Edits to a minibinder against a Chryseobacterium DUF218 domain-containing protein

The target was a DUF218 domain-containing protein from Chryseobacterium.

Target sequence: MKSIILILGAPNDVNGNLSITAIDRLNAAYELYQKDKKLSFLCSGGFGEHFNTSDLPHAHYVKQNLIKRGVFENDFLQHLITSNTVDDFRKATPVLEEANPEAVYVVTSDFHVTRAKMIFNIITEDRDINKKVTFIAAQSTHASDELKRLEEHENKAIKILIDNNYTLY

Starting binder: MSEKEEILEKLREILKELEEITDRVEKLYNENGGRNSSEFREIFIILDNMKNDIRKLIRLVKKLS

The two are predicted to dock like this:
């Protein structure tokens, strides 16, 4: 495989209907795939009380959406069962290192990309895979008040990370 | 070592053990061929909640004067 798109997980409802956040991310990932069909998908997202309480992993619903858009089944790596951003990168890193891709594109939301980069750099500080990664900030389509709430959540989470001396738990 | 530091060390150990358990459950889930999907979902959610509670305890204990 030459290059990999890692899509970070976002919420879905109990029936597996993807949130606006999840749709915005997969739209950006699909756009990238349309420009370069040599890309493989690594979809991330498992289960969580405020994230996905359906019987299938979040990544399953992302994969099914992309298949419906015409992505080939052989273009998917085994998805990751994760519950948060730290978990996403902890589980993705060994998979990415084993695959040894030419490039890695990490797709997440424009409001989340700063914190995602911080976490990724902490986990991969001394690893060669870090040098292969480009972050893709998916443009959010939320209403402005909901986007503001998401940004406030991110600011609080960043402050906690800084106050804990960049220690990941 | 102070009592505060002893508590923090034990909480970090518990968190590490919960991560190990979660990794092992994921292995079982991947080997299970789709059986018991609702049970696995509940197990993953419970483990995630436990880890988040431990993370919260660590933050609270760090704030103790």
């Amino acid at each position: 495989m030459k290059s990999i798109i890692l899509i970070l997980g976002a919420p879905n409802d109990v029936n597996g209907n993807l949130s606006i956040t999840a749709i915005d991310r997969l739209n950006a990932a699909y756009e990238l795939y349309q420009k370069d069909k040599k890309l493989s998908f690594l979809c991330s997202g498992g289960f969580g009380e405020h994230f996905n309480t359906s019987d299938l992993p979040h990544a399953h619903y992302v994969k099914q959406n992309l298949i419906k858009r015409g992505v080939f089944e052989n273009d998917f790596l085994q998805h990751l069962i994760t519950s948060n951003t730290v978990d996403d990168f902890r589980k993705a890193t060994p998979v990415l290192e084993e695959a040894n891709p030419e490039a890695v594109y990490v797709v997440t939301s424009d409001f989340h990309v700063t914190r995602a980069k911080m976490i990724f750099n902490i986990i991969t500080e001394d690893r060669d895979i870090n040098k292969k990664v480009t972050f893709i900030a998916a443009q959010s389509t939320h209403a402005s008040d909901e986007l503001k709430r998401l940004e406030e959540h991110e600011n609080k989470a960043i402050k906690i990370l800084i106050d804990n001396n960049y220690t990941l738990y | 070592m102070s009592e505060k530091e002893e508590i923090l060390e034990k909480l970090r150990e518990i968190l590490k053990e919960l991560e190990e358990i979660t990794d092992r459950v994921e292995k079982l889930y991947n080997e299970n061929g789709g059986r018991n999907s609702s049970e696995f979902r509940e197990i993953f959610i419970i483990l995630d909640n436990m880890k988040n509670d431990i993370r919260k305890l660590i933050r609270l204990v760090k704030k103790l004067s």

Nothing was measured in the laboratory; all structures and outcomes here are computed predictions.

The first variant carried R41->D in binder helix 2, where arginine lay against target F47, T53 and S54 and formed a salt bridge with D55. Predicted affinity fell sharply from that of the starting binder, and no reliable binding pose emerged. Aspartate probably turned attraction to target D55 into repulsion.

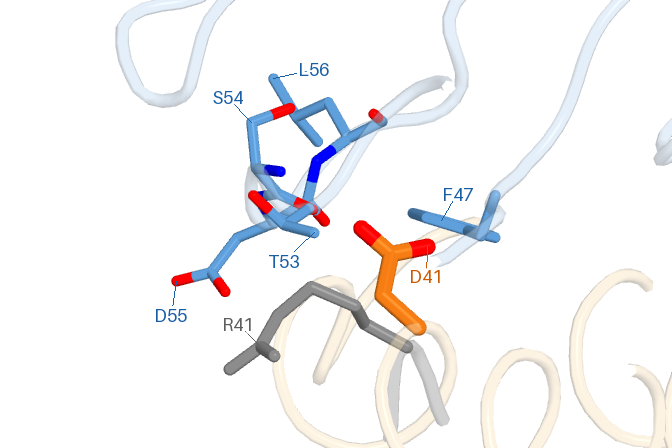
R41->D on the earlier pose, with the old side chain gray, the new one orange and target residues, including F47 and D55, blue. The close-ups each come from a single predicted structure, whose polar contacts are dashed; the discussion ignores those that don't recur across predictions.

F44->Y changed a helix 2 ring that touched target F47 and I81. The variant scored below the parent sequence, the best design up to that point. It could not be placed with confidence, perhaps because a hydroxyl suited this hydrophobic patch poorly.

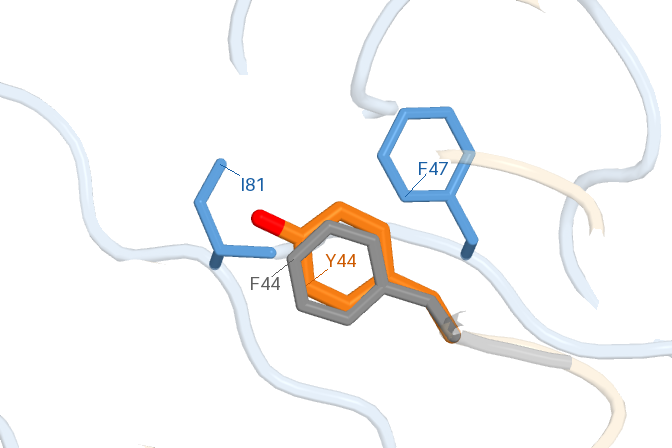
F44->Y on the earlier pose, beside target F47 and I81.

N30->F replaced a helix 1 residue that only grazed target Q78. The edit was predicted to be helpful and was kept. Phenylalanine rested against target Q78, H79 and I81, likely burying surface that the smaller, polar asparagine had left exposed. Binder S37 also gained contact with target D55.

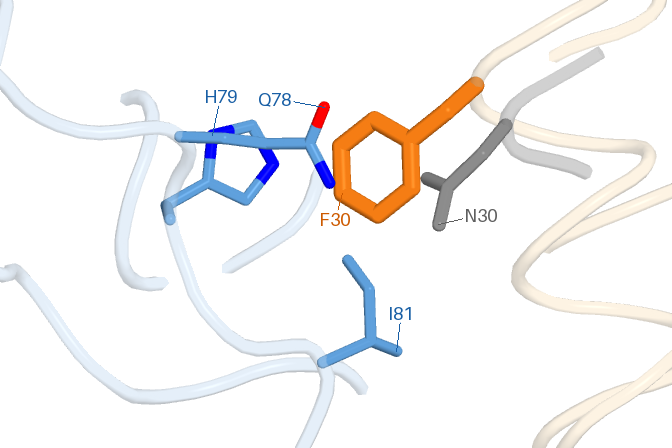
N30->F with target Q78, H79 and I81.

Y29->M/F44->V/I45->L altered a helix 1 tyrosine touching target P57 and I81, the ring on F47 and I81, and a helix 2 isoleucine against F47, G48 and T53. The variant was expected to be a weaker binder. Its pose changed: M29 met target L56, V44 retained only target F47, and L45 brushed target I81 and K91. Losing the aromatic rings may have unseated the binder.

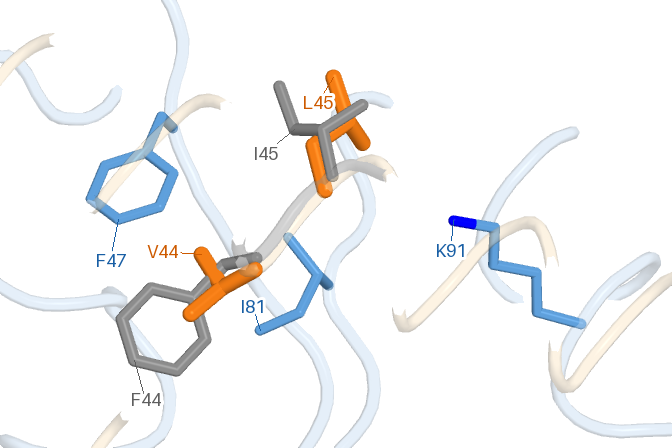
I45->L and F44->V with target F47, I81 and K91, the old binder overlaid on the new pose.

Next came T22->D/E26->Q/I45->M. In helix 1, T22 had scarcely reached target K91, while E26 touched target I81 and paired with K91; I45 still lay on the target loop around F47. Predicted affinity rose, and this became the parent sequence. D22 formed a salt bridge with target K91, despite sitting near the like-charged D87. Q26 hydrogen-bonded to target K91 and the I81 backbone, and M45 lay against target F47 and E49. Binder E19 and D23 engaged target R90, although binder N49 lost its hydrogen bond to target E49. The rearranged polar network may explain the gain, but no edit was isolated.

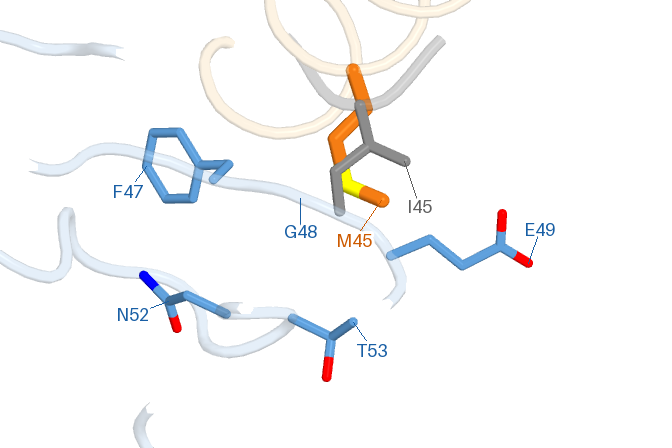
I45->M with target F47, G48, E49 and T53.

L15->H/E19->M/R41->L replaced the helix 1 contacts with target Y169 and R90, along with the arginine paired with target D55. The variant scored far below the parent sequence and had no dependable pose. Leucine cannot form a salt bridge, a plausible cause, though the other edits could have contributed.

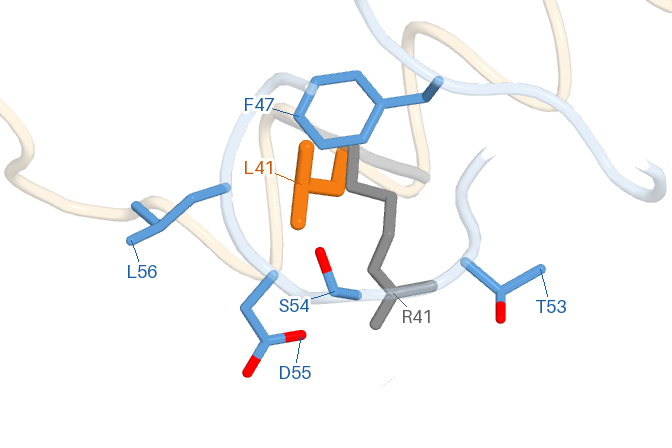
R41->L on the earlier pose, near target F47, T53 and D55.

E19->A/D22->W/S37->M changed the residues meeting target R90, K91 and, from helix 2, the D55 backbone. The combination was predicted to be very harmful. W22 reached target I81, T82 and S83, and M37 touched target L56, but A19 had no stable partner and binder D23 switched from target R90 to K91. The added packing apparently did not compensate for the disturbed polar contacts.

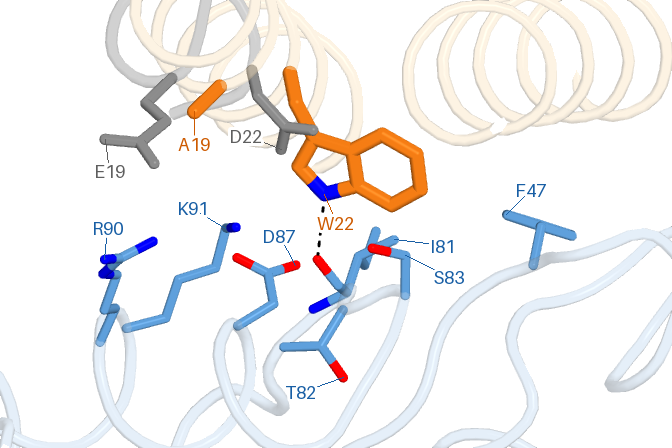
D22->W and E19->A with target I81, S83, R90 and K91.

F30->P/R41->Y removed the ring on target Q78, H79 and I81 and the charge facing target D55. Predicted affinity fell steeply. P30 made no lasting contact, while Y41 lay along target F47, T53 and S54 without a salt bridge. Either loss could have mattered, and proline may also have distorted helix 1.

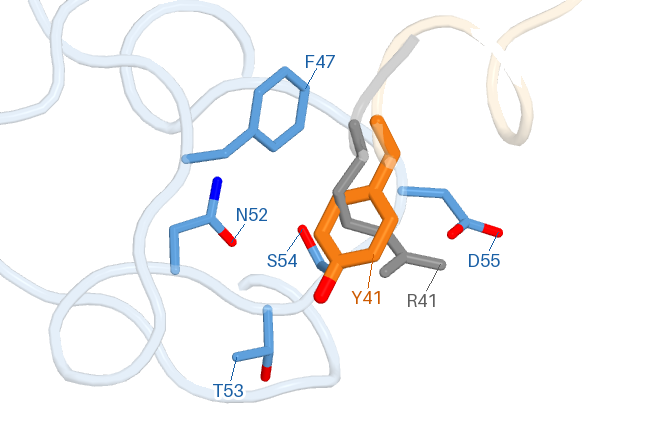
R41->Y with target F47, T53, S54 and D55.

D22->S/I58->K altered the aspartate paired with target K91 and a helix 2 isoleucine against target Y169. A much weaker binder was expected. S22 offered target K91 only a hydrogen bond, binder Q26 lost its own bond to that lysine, and K58 hardly reached target Y169. Poorer charge pairing and hydrophobic contact were both likely causes.

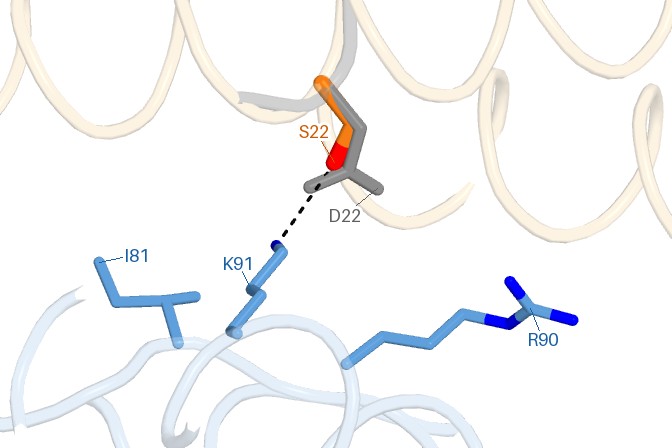
D22->S with target I81, R90 and K91.

In E19->M/F44->V/M45->H, the replaced residues had touched target R90, F47 with I81, and F47 with E49, respectively. The variant scored far below the parent sequence, with no trustworthy placement. As in the earlier V44 variant, reduced hydrophobic cover around target F47 and I81 may have contributed.

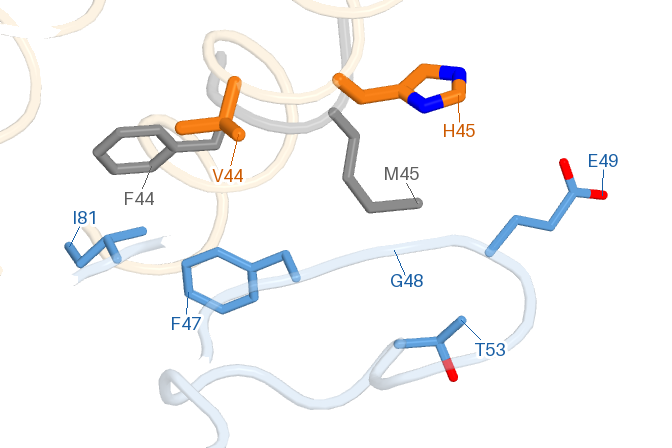
M45->H and F44->V with target F47, E49 and I81.

Y29->H/R41->D exchanged the tyrosine on target P57 and I81 and the arginine beside target D55. The pair was predicted to be strongly harmful, and the pose was uncertain. R41->D had already been damaging alone, so little could be inferred about histidine.

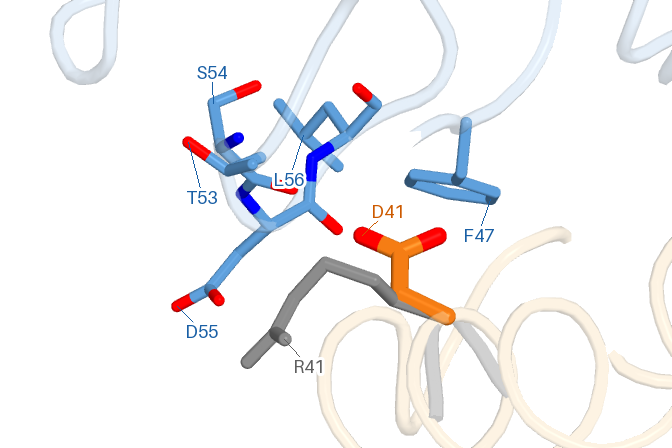
R41->D on the earlier pose, beside target F47, S54 and D55.

D22->E added one methylene to the acid that paired with target K91 near D87. Predicted affinity fell greatly. Glutamate kept the salt bridge, but binder E19 and D23 lost their contacts with target R90, and binder Q26 lost its hydrogen bond to target K91. Length therefore seemed to matter here even with charge preserved.

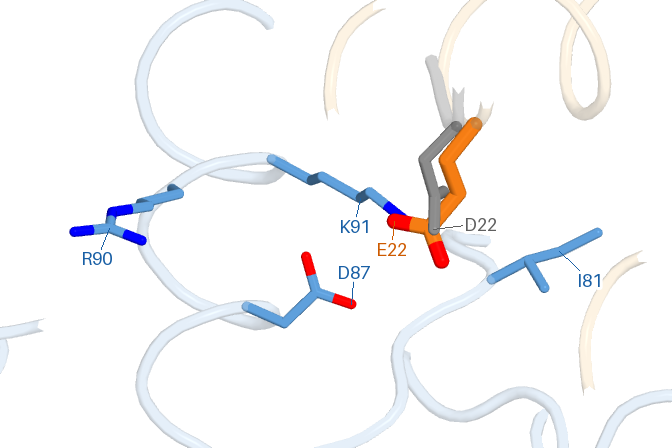
D22->E with target D87, R90 and K91.

D23->E/F30->Y/K51->R changed the acid paired with target R90, the ring on Q78, H79 and I81, and a helix 2 lysine near the like-charged R90. The variant was expected to be a far weaker binder. Y30 added hydrogen bonds to target H79, but E23 merely skimmed target K91, as R51 did target S83 and D87. Losing the R90 salt bridge and the bond from binder Q26 to target K91 may have outweighed the additions.

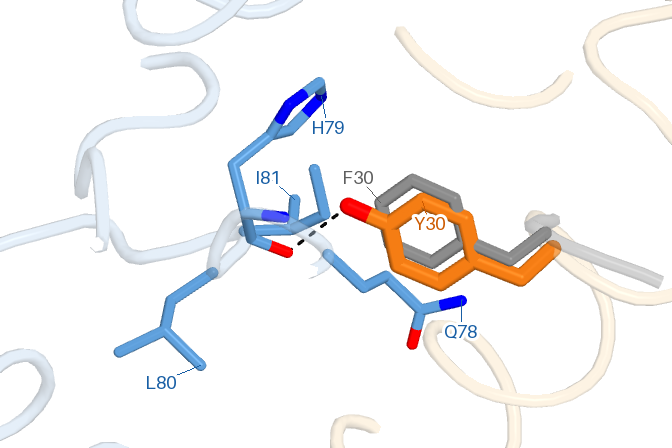
F30->Y with target Q78, H79, L80 and I81.

D22->E/Q26->N lengthened one partner of target K91 and shortened another, which also bonded to the I81 backbone. This variant scored far below the parent sequence. E22 retained its salt bridge, N26 made only marginal contact with target I81, and binder E19 and D23 again lost target R90. Asparagine was probably too short to replace glutamine, although D22->E alone had caused a large drop.

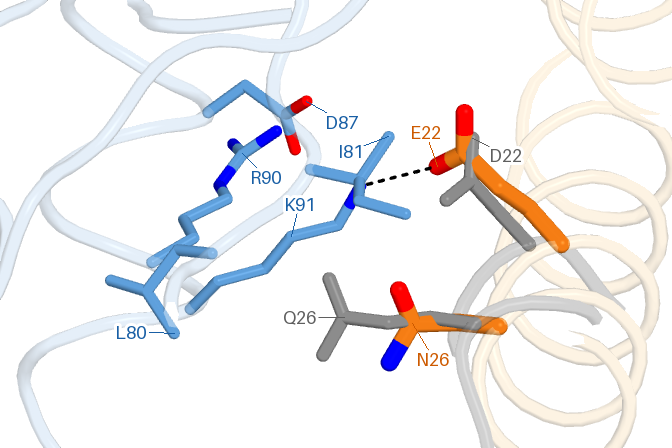
D22->E and Q26->N with target I81, D87, R90 and K91.

R41->K/R55->A replaced two helix 2 arginines, the first touching target F47, T53, S54 and D55, the second target Y169. Predicted affinity rose, and both edits were carried forward. K41 preserved the contact with target F47 and the D55 salt bridge, and hydrogen-bonded to the T53 backbone. A55 still touched target Y169. Binder K51 gained a salt bridge with target D87, and binder K62 a hydrogen bond to the target Y169 backbone. Removing a bulky cation at position 55 may have let these lysines settle, though neither edit was tested alone.

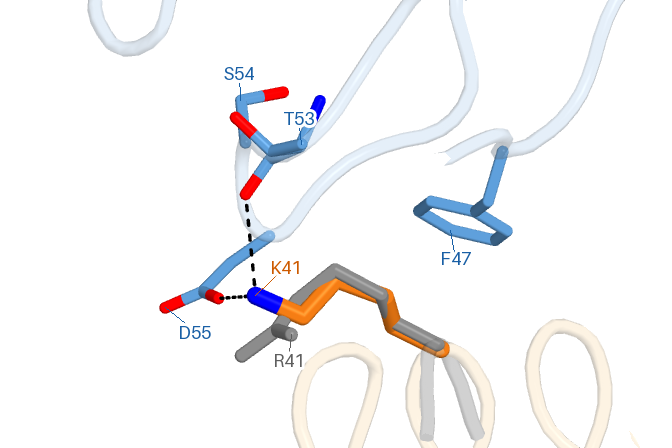
R41->K with target F47, T53, S54 and D55.

S38->R/K41->N/M45->Q altered helix 2 residues facing target D55 and the methionine on F47 and E49. The edits were predicted to be very harmful together, and no convincing pose was found. Loss of the positive charge at position 41 was again a likely factor, which arginine at 38 apparently could not offset.

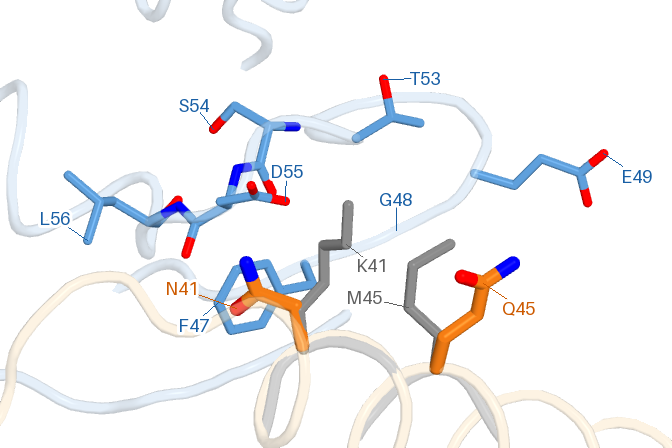
K41->N and M45->Q on the earlier pose, near target F47, E49 and D55.

The best design carried T22->D/E26->Q/N30->F/R41->K/I45->M/R55->A. It scored far above the starting binder, and its interface was predicted with confidence.

Final binder: MSEKEEILEKLREILKELEEIDDRVQKLYFENGGRNSSEFKEIFMILDNMKNDIAKLIRLVKKLS

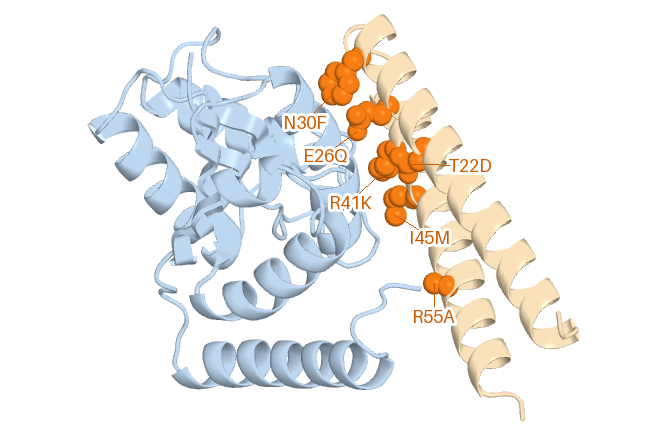
The final complex, with the target pale blue, the binder pale orange and side chains that differ from the start as orange spheres.

Overall, the predictions favored aromatic residues at binder positions 29, 30 and 44 around target I81, with F44 and M45 covering target F47. They favored a positive side chain at position 41 opposite target D55, short acids at 22 and 23 for target K91 and R90, and glutamine at 26 to reach K91 and the I81 backbone. Binder E19 and K51 added salt bridges to target R90 and D87, while nonpolar L15, A55 and I58 met target Y169. Several of these preferences rested only on combined edits. The predictions argued against a neutral or acidic residue at 41, tyrosine or valine at 44, proline at 30, and lengthening the acid at 22 by even one carbon.